A minibinder against a Streptomyces WXG100 protein

The site on this WXG100 family type VII secretion target from Streptomyces posed a problem of covering a long, largely nonpolar surface with charged edges. Leucines and aromatic rings lay along its helices, bordered by arginine, lysine and glutamate, and a binder had to shield the former from water while accommodating the latter. Nothing was measured experimentally; all structures and binding effects here are computational predictions.

The target sequence: MADPELQELSKRATQLRSLADHIDGLADSPHKYATTTMKKWAGPHADHTRGELKKWQTKCHDVAEELRKEARECDKTVKEAKKP

The starting binder, of 93 residues: DDEEEAEELLLVLLAEVALLLAALKRAGGKGAVKAVQKFLFDIIALVFGPPDGNPDDPEKIIEEIKKRAEKSPNPEAKKQLKEVISVVKKLMA

Co-folded model of the target and the binder:
């Protein structure tokens, strides 16, 4: 693999990790706001929204871990290509 | 109003997820794109209600977002909703 392609893979790994950090906590603030600041918001829609936000916290973490795995695969490819 | 405040909260999240999805596609995140796209449409369904029929109908989704942006008095929310529309159009192109 040519050196410019290796640089692009290494850049992609950095980008994927940055995106993983961003999504990892994306639902945290909305969930906390809906369950604490807006705790008086009541009814089936309020309960459903809080439940979805909690589920989305888990989904965000799972996606972040998948992105980190993809970043590690990019790094591994770069490292293997640089072996003497 | 609690319902309107909750809606604004969800619209901010929608805009963030849409921007993340666009960046993810540019970065080549193959395994996560489908999950983030589903997340985006789950938020749309919660805010606007489930679309009649296929949730992948981009013209209906764009129309609903445009209607909400038109009625919003918040210029930042309008700007964020325009960003979401751009992302949805690119996903469906």
């Amino acid at each position: 693999m040519a050196d410019p392609e290796l640089q692009e893979l290494s850049k992609r790994a950095t980008q994927l990790r940055s995106l993983a950090d961003h999504i990892d906590g994306l639902a945290d603030s909305p969930h906390k706001y809906a369950t604490t600041t807006m705790k008086k918001w009541a009814g089936p829609h309020a309960d459903h929204t809080r439940g979805e936000l909690k589920k989305w916290q888990t989904k965000c973490h799972d996606v972040a871990e998948e992105l980190r795995k993809e970043a590690r695969e990019c790094d591994k490819t770069v490292k293997e290509a640089k072996k003497p | 109003d609690d319902e309107e405040e909750a809606e604004e909260l969800l619209l901010v999240l929608l805009a963030e997820v849409a921007l993340l999805l666009a960046a993810l596609k540019r970065a080549g995140g193959k395994g996560a794109v489908k999950a983030v796209q589903k997340f985006l449409f789950d938020i749309i369904a919660l805010v606007f209600g489930p679309p009649d029929g296929n949730p992948d109908d981009p013209e209906k989704i764009i129309e609903e977002i445009k209607k909400r942006a038109e009625k919003s008095p918040n210029p930042e929310a309008k700007k964020q909703l325009k960003e979401v529309i751009s992302v949805v159009k690119k996903l469906m192109a």

In the starting model, the binder's first helix ran from the target's Trp41 and Tyr33, past Leu26, to Leu19 and Arg12. A loop then passed the target's Leu67 and Glu70, and the second helix lay against its Trp56. Each candidate made two substitutions in the binder and was compared with the baseline, the best design up to that point.

The first candidate changed alanine 27 to glutamine and isoleucine 43 to valine. Ala27 had made a backbone hydrogen bond to the target's Arg12, and Ile43 had rested on its Trp56. This variant was predicted to bind worse and was dropped. It gave no reliable bound structure, so the cause was uncertain, though the shorter valine may have covered less of the tryptophan ring.

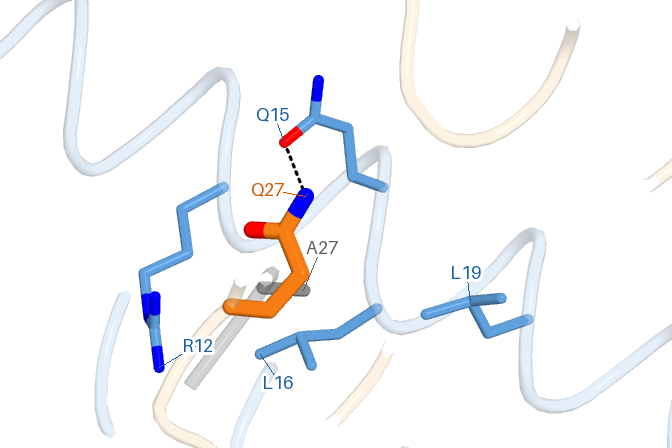
Alanine 27 to glutamine near the target's Arg12, Gln15, Leu16 and Leu19, with the old side chain gray, the new one orange and target residues blue. In every panel, a dashed line is a polar contact in that particular model; the description keeps to bonds found in a majority of the models.

The next combined leucine 10 to proline, at a contact with the target's Thr49, and alanine 27 to tryptophan, beside its Arg12. The outcome was a large predicted loss of binding, with no dependable placement on the target. Proline lacks the amide hydrogen that a helix needs and probably disturbed the first helix, although the bulky tryptophan could also have contributed.

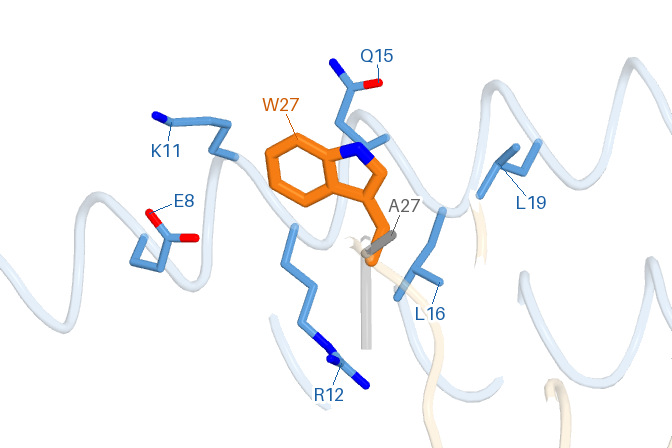
Alanine 27 to tryptophan, with the target's Arg12, Gln15, Leu16 and Leu19.

Glutamate 3 to methionine came with phenylalanine 39 to asparagine. Glu3 had touched and hydrogen bonded to the target's Trp41, while Phe39 had lain against its Trp56 and Cys60. The computed effect on binding was strongly unfavorable, and the arrangement of the complex was uncertain. Methionine could not replace the carboxylate's hydrogen bond, nor asparagine the ring's nonpolar surface, and either loss may have mattered.

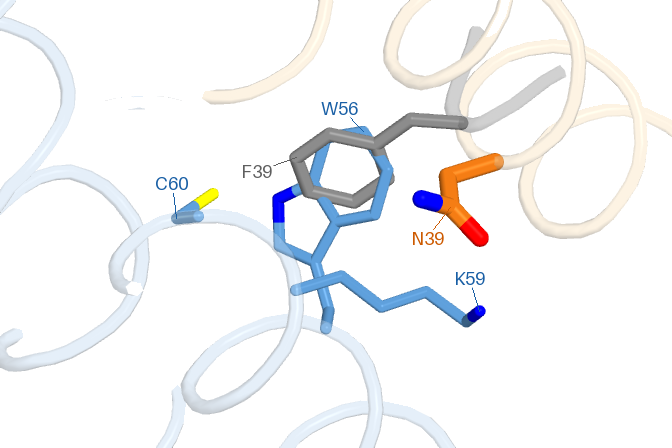
Phenylalanine 39 to asparagine, with the target's Trp56, Lys59 and Cys60.

Leucine 20 to proline was paired with alanine 32 to aspartate. Leu20 had met the target's Leu19 and Ile23, and Ala32 its Leu67. With these introduced, the predicted verdict was severe impairment, and no trustworthy complex emerged. Proline could have kinked the helix, while aspartate would have brought a negative charge against a leucine and near the target's glutamates.

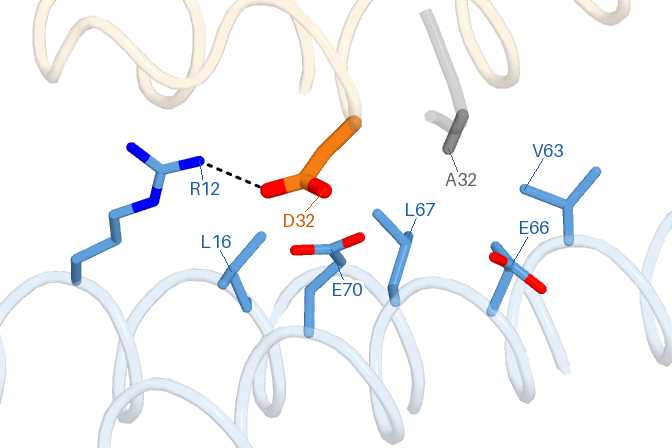
Alanine 32 to aspartate, with the target's Val63, Glu66, Leu67 and Glu70.

Another candidate took glutamate 5 to alanine and leucine 46 to alanine. Glu5 had hydrogen bonded to the target's Tyr33 and touched both it and Met38; Leu46 had covered its Thr49 and Trp56. The variant was expected to bind worse, so the starting design remained the baseline. Its position on the target was unresolved, but trimming both side chains plausibly removed useful contact surface.

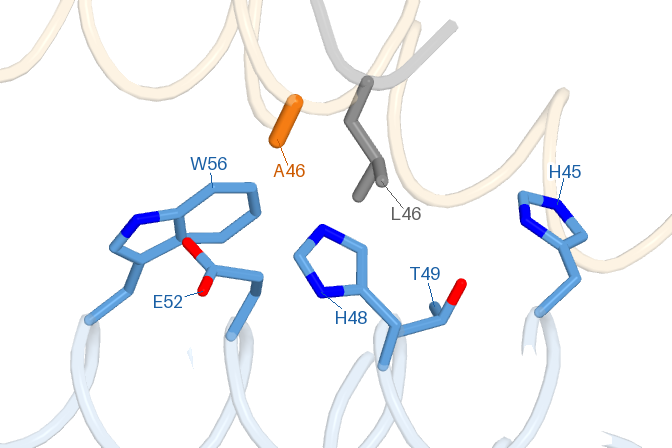
Leucine 46 to alanine, with the target's His48, Thr49, Glu52 and Trp56.

Alanine 6 to leucine was tried with leucine 20 to isoleucine. Ala6 had reached only the target's Trp41, and Leu20 had sat on its Leu19 and Ile23. The outcome was a large predicted gain in binding, and this became the baseline. Leu6 reached the target's Pro30, Tyr33, Ala34, Met38 and Trp41, while Ile20 kept the old contacts and added His22. The hydrogen bond to Tyr33 passed from the binder's Glu5 to its Asp2. Leucine probably filled a nonpolar hollow that alanine had left open, though its share could not be separated from that of Ile20.

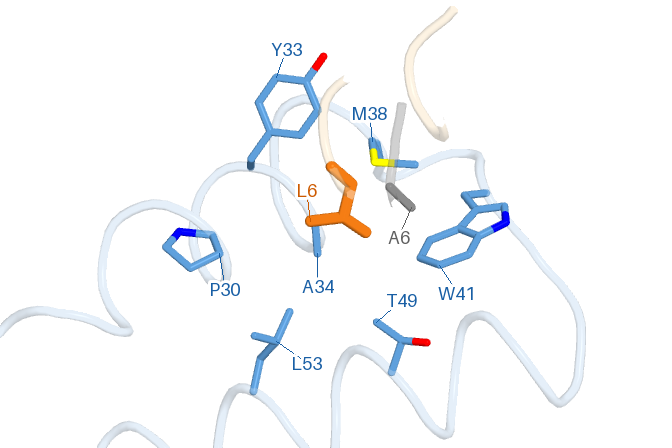
Alanine 6 to leucine, with the target's Pro30, Tyr33, Ala34, Met38 and Trp41.

Valine 17 to leucine accompanied isoleucine 20 to glutamate. Val17 had only grazed the target's Leu26, whereas Ile20 had lain against its Leu19, His22 and Ile23. The modelled effect on binding was strongly unfavorable, with no credible bound arrangement. The likelier cause was the cost of stripping water from a carboxylate on a nonpolar patch, although crowding by Leu17 was not excluded.

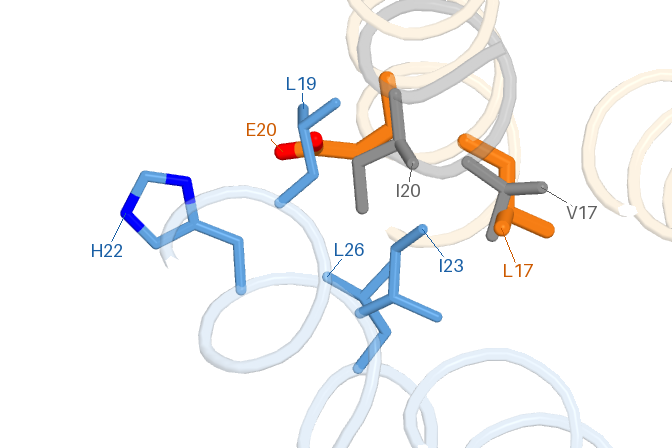
Isoleucine 20 to glutamate and valine 17 to leucine, with the target's Leu19, His22, Ile23 and Leu26.

Next came alanine 27 to methionine and glycine 29 to glutamate. Ala27 had offered its backbone to the target's Arg12, and Gly29 had scarcely met its Glu70. The predicted verdict was improvement, and both substitutions entered the baseline. Met27 kept the hydrogen bond and lay along the target's Arg12 and Leu16, while Glu29 rested on its Leu67 and Glu70. The added packing apparently outweighed the closeness of like charges and the loss of backbone hydrogen bonds from the binder's Gly31 and Ala32 to Glu70.

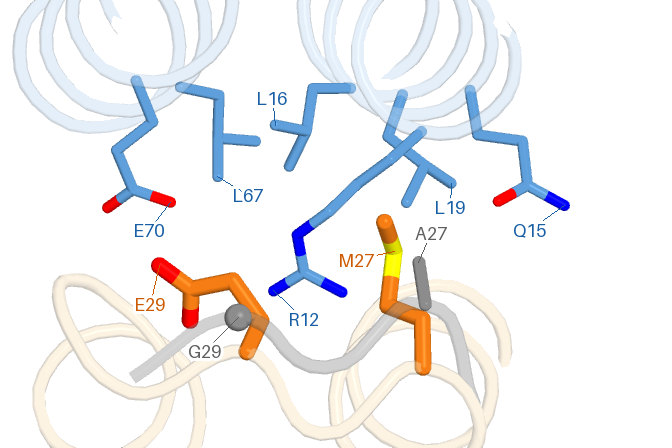
Alanine 27 to methionine and glycine 29 to glutamate, with the target's Arg12, Leu16, Leu67 and Glu70.

Aspartate 2 to glutamine was combined with isoleucine 43 to leucine. Asp2 had hydrogen bonded to the target's Tyr33 and touched its Met38, and Ile43 had sat on its Trp56. The variant was predicted to bind much worse. Gln2 kept Met38 but bonded instead to the backbone of the target's Thr37, Leu43 still met Trp56, and the binder's Leu6 lost the target's Pro30. These small shifts did not readily explain so large a decline.

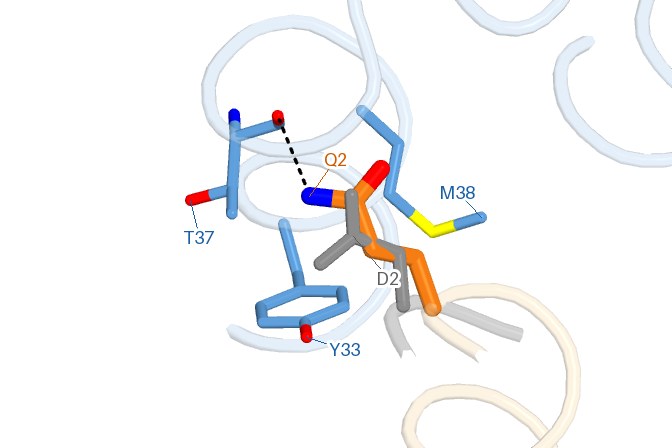
Aspartate 2 to glutamine, with the target's Tyr33, Thr37 and Met38.

Aspartate 2 to glutamine, at the same Tyr33 and Met38 contacts, was then paired with leucine 46 to isoleucine. In this baseline Leu46 had touched the target's Thr49, Glu52 and Trp56. The outcome was no real change in predicted binding, and the baseline stayed. Gln2 touched only Met38, and Ile46 gave up Thr49 but still covered Trp56. Both substitutions seemed tolerable, unless their effects cancelled, which cast suspicion on Leu43 in the previous candidate.

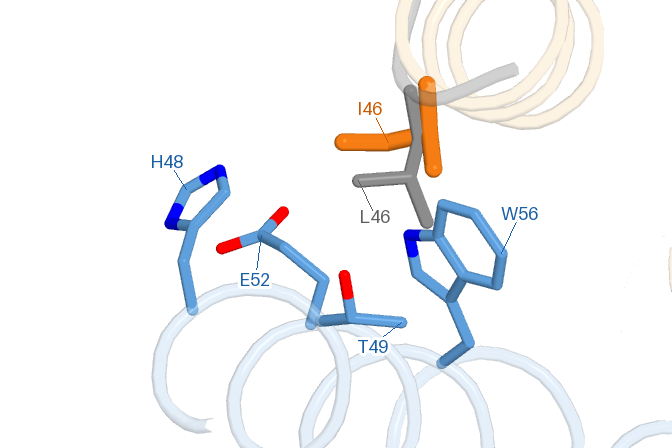
Leucine 46 to isoleucine, with the target's Thr49, Glu52 and Trp56.

Leucine 24 to isoleucine came with glutamate 29 to arginine. Leu24 had bridged the target's Leu19 and Leu67, and Glu29 had lain on its Leu67 and Glu70. The computed effect on binding was unfavorable. Arg29 formed a salt bridge with Glu70 but approached the target's positive Arg12. Ile24 lost Leu19, and the binder's residues 29 and 32 both left Leu67. The salt bridge apparently could not repay the lost packing and new repulsion.

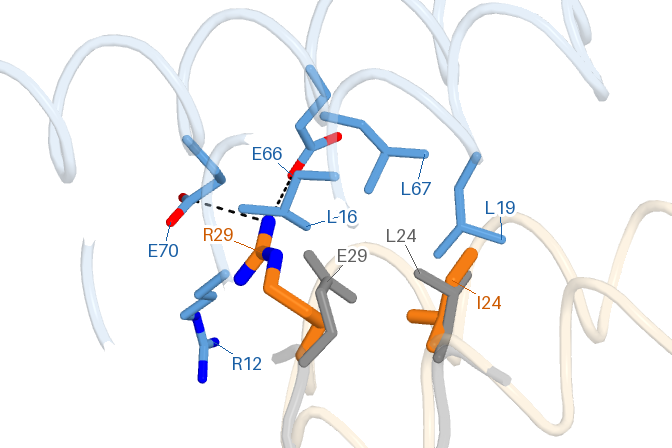
Glutamate 29 to arginine and leucine 24 to isoleucine, with the target's Arg12, Leu19, Leu67 and Glu70.

Leucine 6 to serine was joined by leucine 9 to lysine. Both leucines had touched the target's Pro30 and Tyr33, with Leu6 extending to Ala34, Met38 and Trp41. The predicted verdict was severe impairment, and the binder could not be placed reliably. A small hydroxyl group and a charged amine were presumably poor cover for this nonpolar patch.

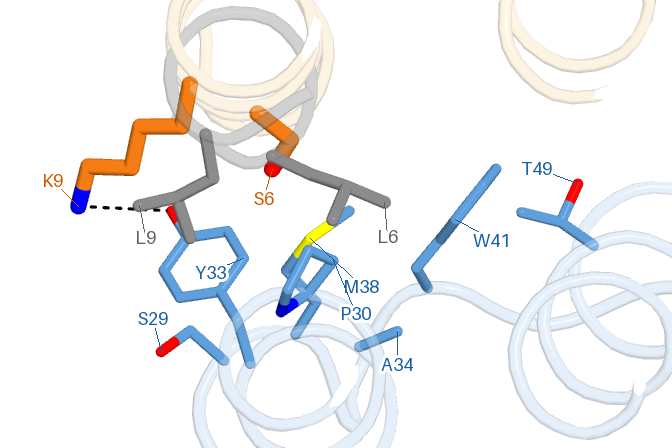
Leucine 6 to serine and leucine 9 to lysine, with the target's Pro30, Tyr33, Ala34, Met38 and Trp41.

Leucine 24 to arginine and leucine 46 to glutamate followed. Leu24 had contacted the target's Leu19 and Leu67, and Leu46 its Thr49, Glu52 and Trp56. This variant was expected to bind far worse and yielded no convincing complex. Each substitution put a charge on a packing surface, and Glu46 may also have been repelled by the target's Glu52.

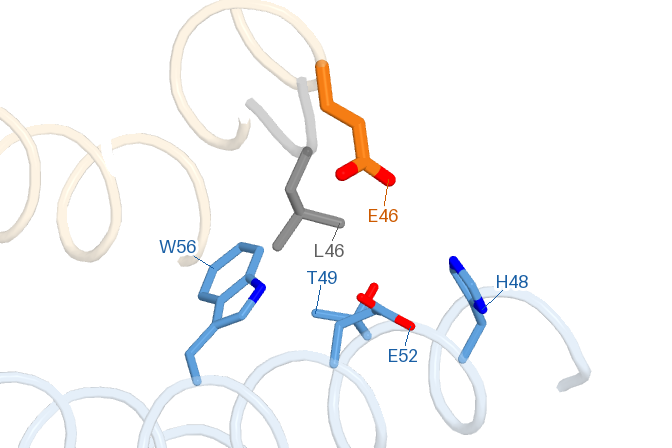
Leucine 46 to glutamate, with the target's Thr49, Glu52 and Trp56.

Glutamate 5 to leucine was tested with methionine 27 to tryptophan. Glu5 had leaned on the target's Tyr33, and Met27 on its Arg12 and Leu16. The outcome was a large loss of predicted binding. Leu5 kept Tyr33, and Trp27 spread onto the target's Gln15 and Leu19 but lost the backbone bond to Arg12. The binder's Ile20 also left His22, and its Glu29 and Ala32 left Leu67. The rigid ring may have displaced its neighbors, though a cost from Leu5 remained possible.

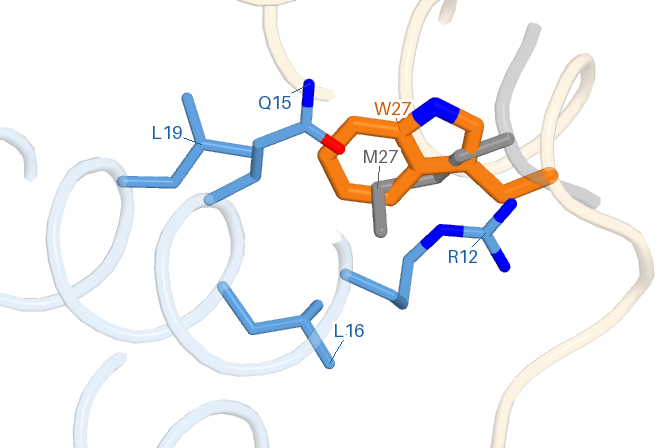
Methionine 27 to tryptophan, with the target's Arg12, Gln15, Leu16 and Leu19.

Aspartate 2 to glutamine was also tried with proline 50 to isoleucine. Asp2 had engaged the target's Tyr33 and Met38, while Pro50, in a loop, had no lasting target contact. The modelled effect on binding was favorable, and this became the baseline. Gln2 touched Met38 and hydrogen bonded to the target's Thr37 backbone, while Ile50 stayed clear of the interface. The contacts did not explain the gain: that bond had also appeared in a much poorer candidate, and Ile50 may have acted indirectly through the loop.

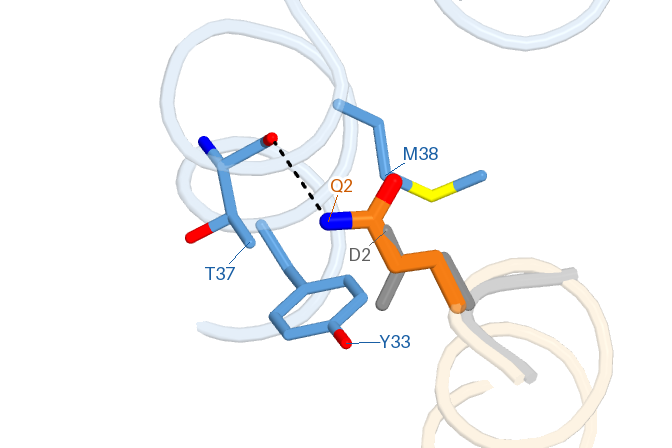
Aspartate 2 to glutamine, with the target's Tyr33, Thr37 and Met38.

Leucine 13 to isoleucine was combined with alanine 32 to leucine. Leu13 had spanned the target's Leu26 and Trp56, and Ala32 had touched its Leu67. The predicted verdict was severe impairment. Ile13 added the target's Ala27 and Pro30, Leu32 added its Glu66, and new polar contacts appeared elsewhere, but the binder's Leu24 and Glu29 both lost Leu67. The larger Leu32 may have crowded them out, or the β-branched Ile13 may have suited the helix less well.

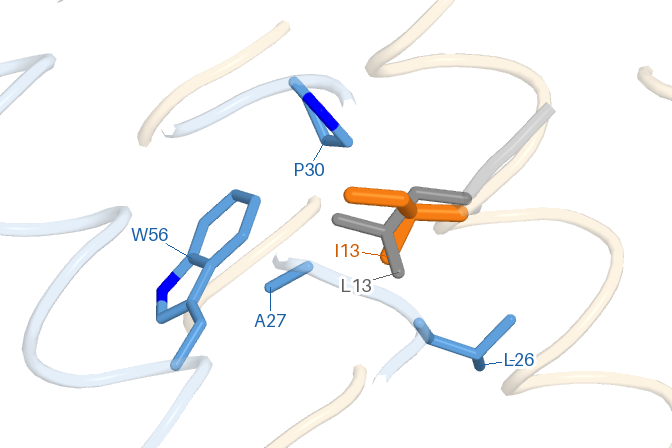
Leucine 13 to isoleucine, with the target's Leu26, Ala27, Pro30 and Trp56.

Isoleucine 43 to leucine was paired with glycine 53 to histidine. Ile43 had rested on the target's Trp56, and Gly53, in a loop, had made no consistent target contact. The variant was predicted to bind much worse. Leu43 retained Trp56 and His53 stayed away from the target, so the contacts offered no explanation. Both Leu43 candidates fared badly, suggesting that side-chain shape mattered there, although losing a flexible loop glycine could also have hurt.

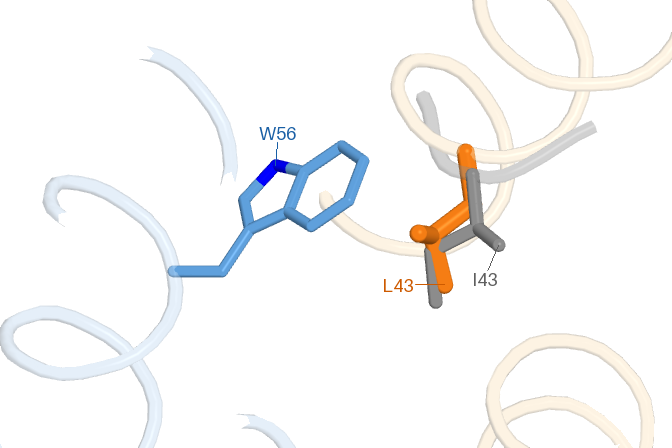
Isoleucine 43 to leucine, with the target's Trp56.

The best design overall was the baseline carrying Gln2, Leu6, Ile20, Met27, Glu29 and Ile50. It was predicted to bind far better than the start, with a confidently modelled interface.

Its sequence: DQEEELEELLLVLLAEVALILAALKRMGEKGAVKAVQKFLFDIIALVFGIPDGNPDDPEKIIEEIKKRAEKSPNPEAKKQLKEVISVVKKLMA

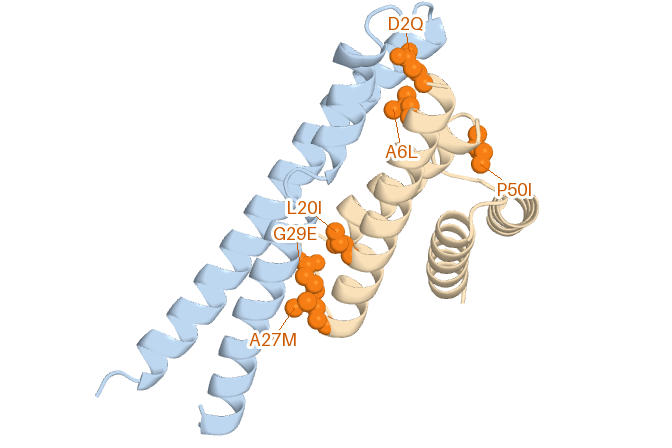
The whole final complex, with the target pale blue, the binder pale orange and side chains that differ from the start as orange spheres.

Overall, the predictions favored continuous nonpolar cover from well-fitting side chains, though paired substitutions left individual contributions uncertain. The binder's Leu6 and Leu9 covered the patch around the target's Pro30 and Tyr33, Leu13 spanned Leu26 and Trp56, Ile20 sat on Leu19 and Ile23, and Leu24 linked Leu19 to Leu67. Around the target's Trp56, the favored residues were an aromatic Phe39, isoleucine at 43, and leucine or isoleucine at 46. Flexible methionine suited position 27 beside the target's Arg12 and Leu16, and small alanine suited position 32 beside its Leu67.

Polar groups sat at the edges of the favored model, with the binder's Gln2 at the target's Thr37 backbone, Glu16 at His22, Glu29 alongside Leu67 and Asp42 in a salt bridge with Lys59. The predictions argued against proline in the first helix, charged or small polar residues at the packing positions, tryptophan at 27, and extra bulk or salt bridges gained at the expense of packing on the target's Leu67.